User: A lone tryptophan sits on a helix in the double-stranded RNA-binding domain of Chloroflexus aurantiacus ribonuclease 3. How does my antibody Fv meet the site around it?
Target: DPTTRLQELMQARFKQLPDYSIEEERGPEHQREYVMAVTVAGRKFTGSGSSKKEAKRAAARKALAAWDK
Starting Fv: VH: QVHLEESGGGLVKPGGSLRLSCVASGFTFDIYYDSWIRQAPGKGLEWLSYIIAAFGLTSNADSMKGRFTISRDNARSSLYLQVHSLRVEDTAVYYCARSTPETPASVTWFGHWGQGTLVTVSS VL: QSALTQPPSASGTPGQRVTISCSGSSSNIDDPLVHWYQQLPGTAPKLLIYSDNKRPSGVPDRFSGSRSGTSASLAISGLRSEDEADYYCAAPPAFSFAAVFGTGTKVTVL

Predicted structure:
């Protein structure tokens, strides 16, 4: 799970938790798209999905992909 | 009202060393994000080092490799920058800066600044 | 690590809007949060905008920040003579609490 993995890395390196926020909700209520952000060490990554949970996971995957660069 | 005051600057010869000090007052938080930043005359800002003493974290800019050491003395509410092997290009005003965690994550800005202390490196 | 690029100068008359760009080597807006500092002549820098678009207490709302594509922007609406200063952007260069500053922009009020 990418949100759990990101939390483990942040706590190990920075002794902090990732900070998640809602950036945008769009579309009709029965087809709502969510855009979530995660902020880690002064960097912000966004992800989208059909639920807040899926949008959080998408944002976390982007942060993890950038982590080793 | 919070205040940061730098001291310890002055004229030094190339190859010399100085310890810069920054005394903090009026702050009431438990966790501080402390940094040193410098500005050569007529030039822009350059980050040098940070310390987050509550987390045991420190780092220096790569260009300062091994020449600068940041430390903190909580009993004296003081931040230090030990600078070694000074070169003419280290001539600058040196600022200390402090941020406090009003939000819980990822403080990468410099919220409060001192007035600066001038270091002049010249033969 | 390269400095963030800013125009060296900008100018306007009182009441006008001035914008200052800040761009780095990053190709997307999803990465570092950008902060802005004002440095009045002969003084220390002061935090003006943090996390792209947030104003600390005491900073007038005529200062605003935004992000677009590969760059960030500072806008000064209703320009006043006291806004004559140098302005610097900053962002973390990597996953760290370090910073890379912009090259600086001198704002002149005509």

Advisor: Every structure and outcome here is a computed prediction, and none is a measurement. Numbering is sequential along the target, heavy chain (HC) and light chain (LC).

That tryptophan, W67, forms a largely hydrophobic patch with target F14, V40, R43, F45 and A66, where LC F95 rests. Beside it, the target's A41–G42 turn leads into a strand whose backbone hydrogen-bonds to the LC. HC loops touch the turn and target F14, K15 and Q16. This design is the first parent, and any candidate that beats the parent replaces it.

User: What is the predicted effect of LC L33F with LC S96F?

Advisor: Decline, and a large one. In the parent, L33 of CDR-L1 lies against target G42 and K44 and shares a backbone hydrogen bond with G42, while S96 of CDR-L3 grazes target F14 and A41. The candidate has no reliable pose, so crowding by the new rings is only a guess.

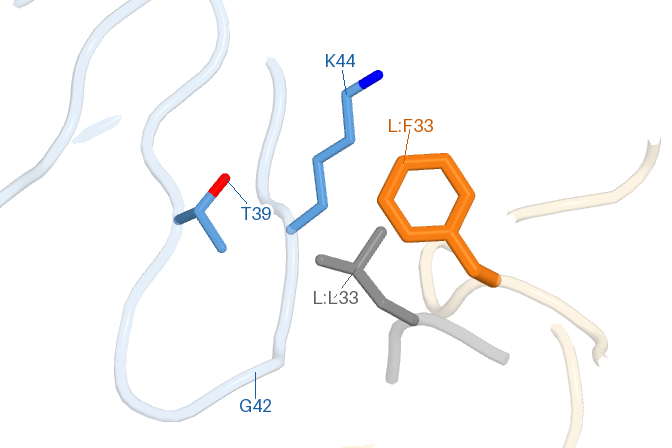
LC L33F near target T39, G42 and K44, with the old side chain gray, the new one orange and target residues blue. Each close-up shows one of several predicted models, with close polar atoms joined by dashes; only those that persist from model to model count as bonds in the text.

User: What's the verdict on LC L33S with LC S96W?

Advisor: Unfavorable: much weaker predicted binding. Again the model cannot place the binder with confidence. Serine gives up the leucine's nonpolar surface and tryptophan adds bulk beside target F14, so either swap could be responsible.

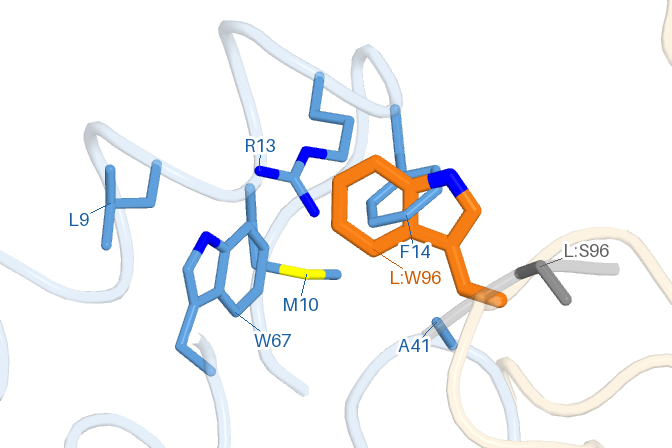
LC S96W, overlaid on the parent's pose, near target M10, R13, F14, A41 and W67.

User: How does LC D30E with LC A94G compare with the parent?

Advisor: It probably outperforms the parent by far in the predictions, and both swaps carry forward. A94 of CDR-L3 only brushes target A41 and R43, whereas G94 hydrogen-bonds to R43 through its backbone. In CDR-L1, E30 loses the aspartate's faint touch on target F45.

HC S106 gains backbone-to-backbone bonds with target A41 and G42, and HC V107 settles against G42, though HC Y33 lets go of target Q16. Glycine's flexibility may help the loops fit the turn, but neither swap is tested alone.

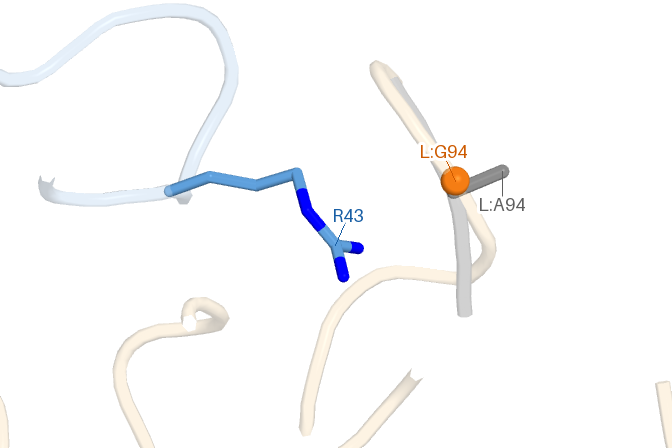
LC A94G beside target R43.

User: Sum up the predicted effect of HC F29S with HC S106D.

Advisor: A steep decline, with no dependable pose. F29 of CDR-H1 has no lasting target contact, but S106 of CDR-H3 touches target T39 and bonds to the turn. A charged group may be hard to accommodate against that backbone.

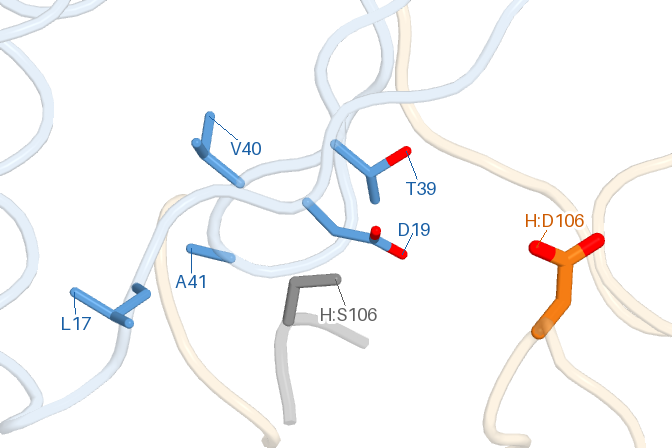
HC S106D, overlaid on the parent's pose, near target L17, D19, T39, V40 and A41.

User: And the verdict on HC S106D with HC V107L?

Advisor: Unfavorable: far weaker modelled binding. D106 still touches target T39 but loses the bonds to A41 and G42. L107 leaves target G42, although HC T108 moves in. Both candidates with S106D fare badly, which casts suspicion on the aspartate, perhaps because target D19 offers a like charge nearby.

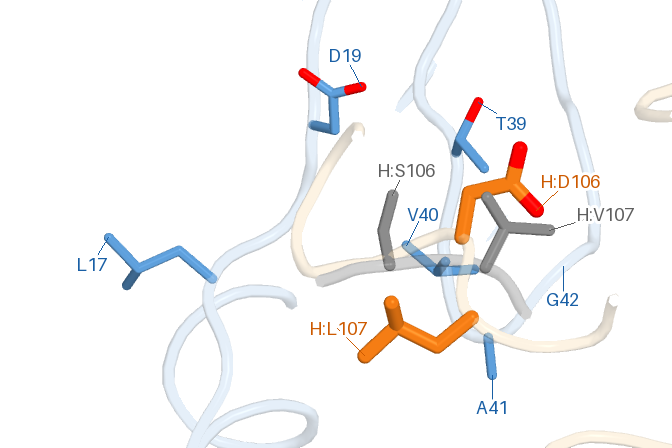
HC S106D and V107L near target D19, T39, V40, A41 and G42.

User: Evaluate HC F55R, HC G111Q and LC P32A against the parent.

Advisor: The candidate is predicted to outperform it and becomes the parent. F55 of CDR-H2 touches target Q16 and bonds to K15 through its backbone, while R55 holds neither. Position 111 of CDR-H3 stays off the target, and A32 of CDR-L1 only skims target G42 and R43, where proline leans on R43.

HC Y33 regains target Q16, HC V107 leaves G42, and HC S106 trades its backbone pairing for a different bond and contact with A41. These changes don't explain the gain.

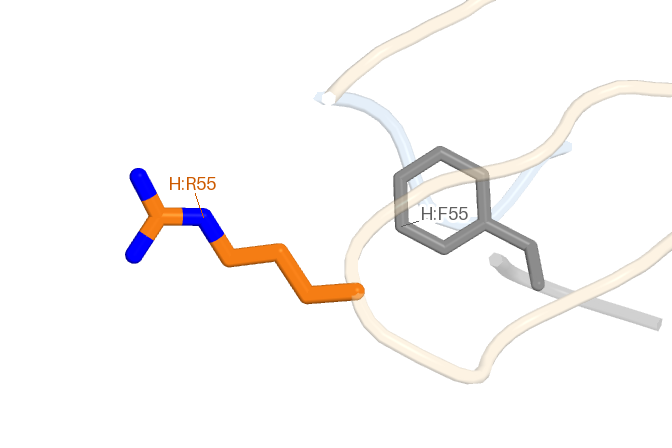
HC F55R, with the earlier binder overlaid on the new pose and no target residue close enough to draw.

User: Briefly, what is predicted for LC F95L with LC F97W?

Advisor: A large decline. In CDR-L3, L95 keeps target V40, R43, A66 and W67 and adds a backbone bond to R13, but loses A41 and F45. W97 rests on target F14 just as F97 does. Leucine may fill the patch less well than a flat ring, though the tryptophan could also contribute.

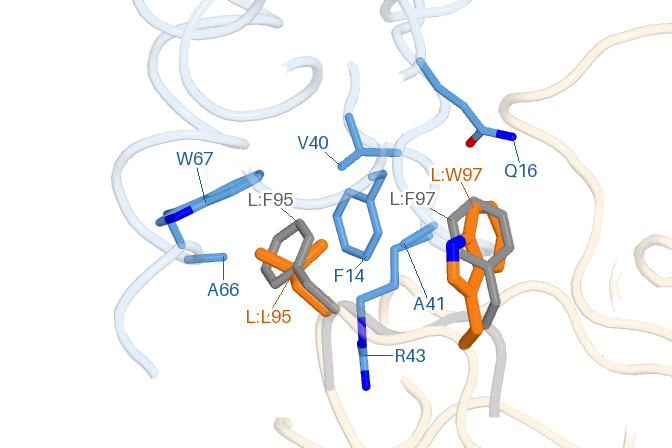
LC F95L and F97W among target F14, Q16, V40, A41, R43, A66 and W67.

User: What's the call on HC Y33F, LC N28L and LC F95L?

Advisor: Unfavorable: weaker predicted binding. Without its hydroxyl, HC F33 of CDR-H1 loses the hydrogen bond to target Q16. LC L28 of CDR-L1 keeps the backbone bond to target R43, and LC L95 holds the patch except for A41. HC S106 also releases A41, though HC A105 and T108 take it up and HC T103 reaches target D19. No single swap can be blamed.

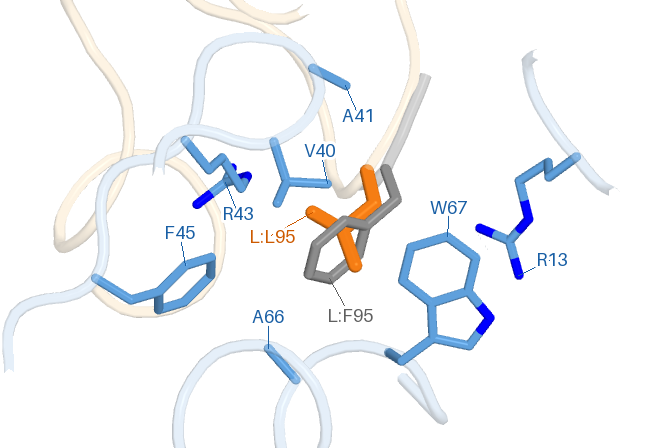
LC F95L among target R13, V40, A41, R43, F45, A66 and W67.

User: How does LC L33V with LC S96R measure up?

Advisor: It probably falls far below the parent, going by the model. V33 keeps target G42 but no longer reaches K44, and R96 leaves target F14 and A41 to graze K69. The pose shifts, with the HC gaining contacts at target F14 and Q16 and losing them at the turn. A shorter side chain at 33 or a bulkier one at 96 could unseat it.

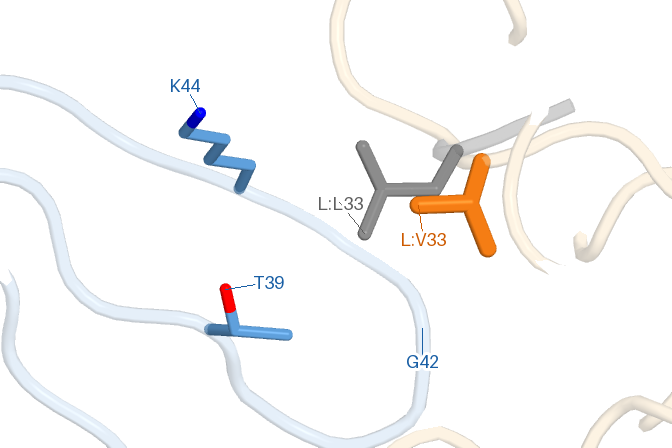
LC L33V near target T39, G42 and K44.

User: In short, what is the expected effect of LC L33G with LC S96Y?

Advisor: A sharp decline, and no trustworthy pose. Glycine removes the side chain that meets target G42 and K44, while tyrosine enlarges position 96. All these paired swaps replace the small serine with something large, so crowding is a plausible common cause, but it cannot be separated from losing L33.

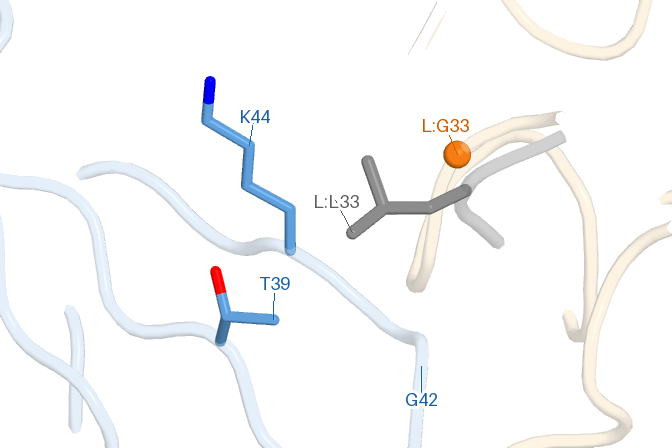
LC L33G, overlaid on the parent's pose, near target T39, G42 and K44.

User: What's the verdict on HC I52D, LC E30D and LC D31G?

Advisor: Indifferent: no real change in predicted binding, so the parent stays. HC D52 of CDR-H2 brushes target Q16, where isoleucine makes no stable contact. LC D30 keeps the backbone bond that E30 makes to target R43 in this parent. LC G31 of CDR-L1 loses target F45 but still pairs with the K44 backbone, which needs no side chain. HC contacts gained at target K15 and D19 may offset those lost at A41.

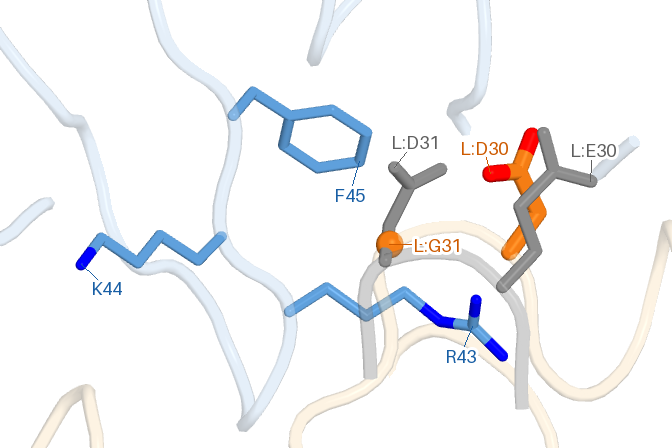
LC D31G and E30D beside target R43, K44 and F45.

User: Weigh HC T108I with LC F95A against the parent.

Advisor: It is predicted to underperform by a wide margin. HC I108 of CDR-H3 loses the threonine's contact with target G42, though HC S106 and V107 shift onto it. LC A95 only grazes the patch around target W67. A methyl group buries far less surface than a phenyl ring, making that the likelier cause.

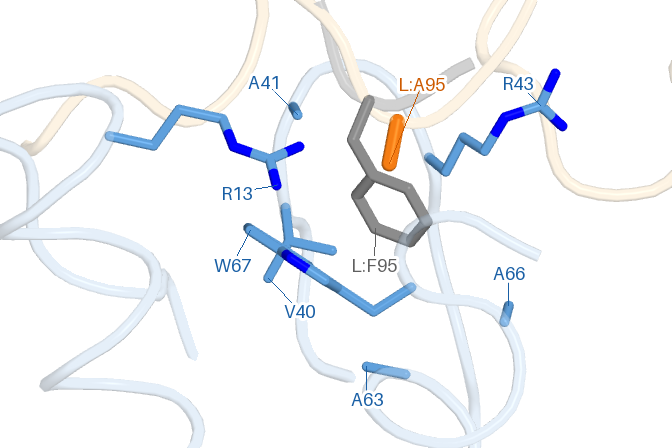
LC F95A among target R13, V40, A41, R43, A63, A66 and W67.

User: Describe the predicted effect of LC N28E with LC F95L.

Advisor: A large decline. E28 loses the backbone bond to target R43, and L95 again misses target A41. Every candidate with F95L falls behind, which suggests that the ring matters, although that swap never comes alone.

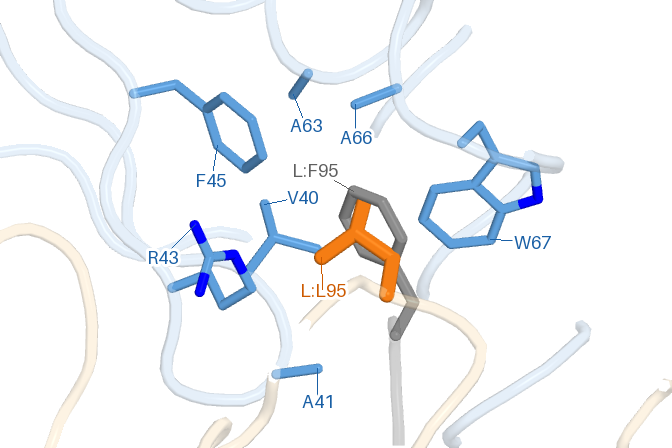
LC F95L among target V40, A41, R43, F45, A63, A66 and W67.

User: Your verdict on HC P104L with LC D31Q?

Advisor: Indifferent: about the same modelled binding, and neither swap is kept. LC Q31 preserves the contacts with target K44 and F45, so a negative charge seems unnecessary there. HC L104 of CDR-H3 reaches target Q16, which proline does not, while HC Y33 loses it. HC A105 takes over from S106 at target A41.

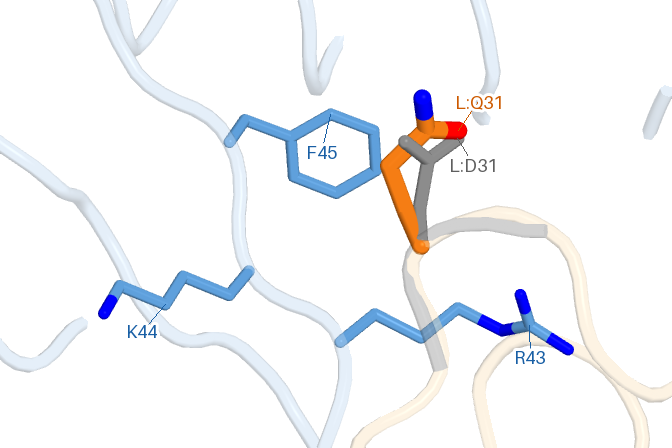
LC D31Q beside target R43, K44 and F45.

User: How does HC S99G with HC P104K compare?

Advisor: It probably outperforms the parent, by prediction, and both swaps carry forward. Position 99 of CDR-H3 stays clear of the target, and K104, unlike proline, comes into faint contact with target D19. HC S106 returns to backbone pairing with target A41 and G42, and HC V107 meets T39 as HC T108 leaves G42. A more flexible loop may fit the turn better, perhaps aided by the opposite charges.

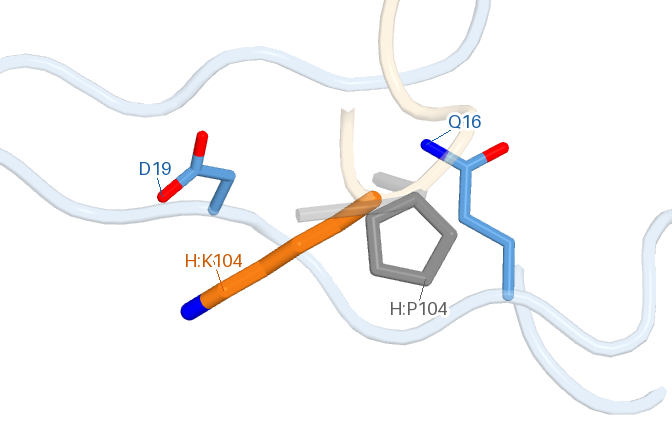
HC P104K near target Q16 and D19.

User: What is predicted for HC F29S, HC G99S and LC E30D?

Advisor: Decline, so the parent stays. Neither HC position holds the target before or after, while LC D30 loses the backbone bond to target R43 and merely brushes it. E30D appears earlier in a neutral candidate, so indirect effects on the HC loops may contribute.

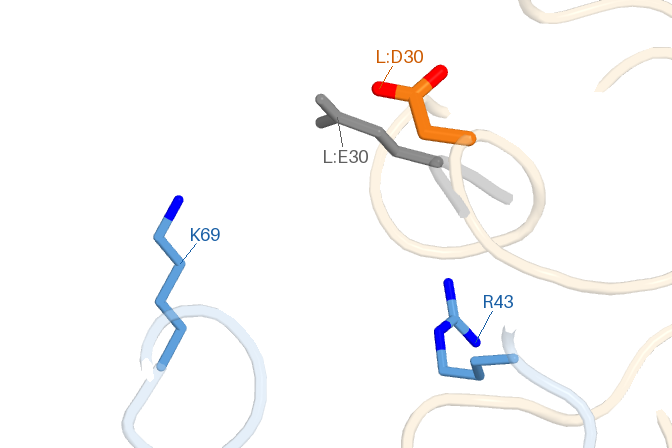
LC E30D near target R43 and K69.

User: Which design comes out best overall?

Advisor: The one with HC F55R, S99G, P104K and G111Q plus LC D30E, P32A and A94G. It is predicted to bind far better than the start, with a confidently modelled interface.
Final Fv: VH: QVHLEESGGGLVKPGGSLRLSCVASGFTFDIYYDSWIRQAPGKGLEWLSYIIAARGLTSNADSMKGRFTISRDNARSSLYLQVHSLRVEDTAVYYCARGTPETKASVTWFQHWGQGTLVTVSS VL: QSALTQPPSASGTPGQRVTISCSGSSSNIEDALVHWYQQLPGTAPKLLIYSDNKRPSGVPDRFSGSRSGTSASLAISGLRSEDEADYYCAAPPGFSFAAVFGTGTKVTVL

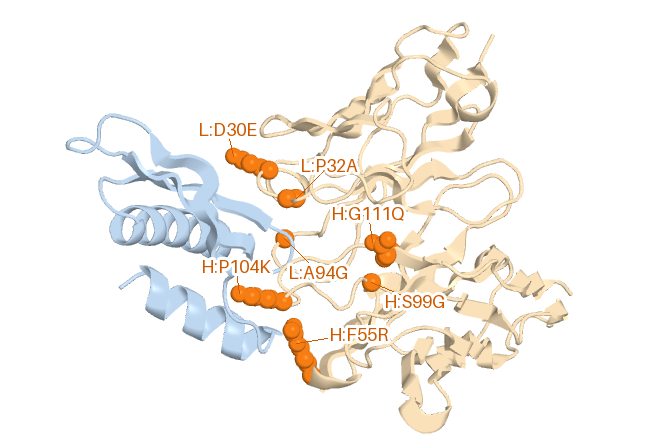
The final complex, with the target pale blue, the binder pale orange and side chains that differ from the start as orange spheres.

User: What does this target want from a binder?

Advisor: The predictions favor an aromatic anchor surrounded by backbone hydrogen bonds. In the final design, LC F95 covers target M10, F14, V40, A41, R43, F45, A66 and W67, with the hydrophobic LC F97 and HC L57 also on F14.

At the target's A41–G42 turn, they favor small, uncharged serines at HC 106 and LC 96, flanked by nonpolar HC V107 and LC L33. Target R43 takes backbone bonds from LC S27, E30, P92 and G94, and K44 from LC 31, where the side chain appears flexible in identity. Glycines at LC 94 and HC 99 and lysine at HC 104 accompany gains, though none is isolated.

The predictions argue against shrinking LC F95, placing aspartate at HC 106, and replacing LC L33 while enlarging LC S96.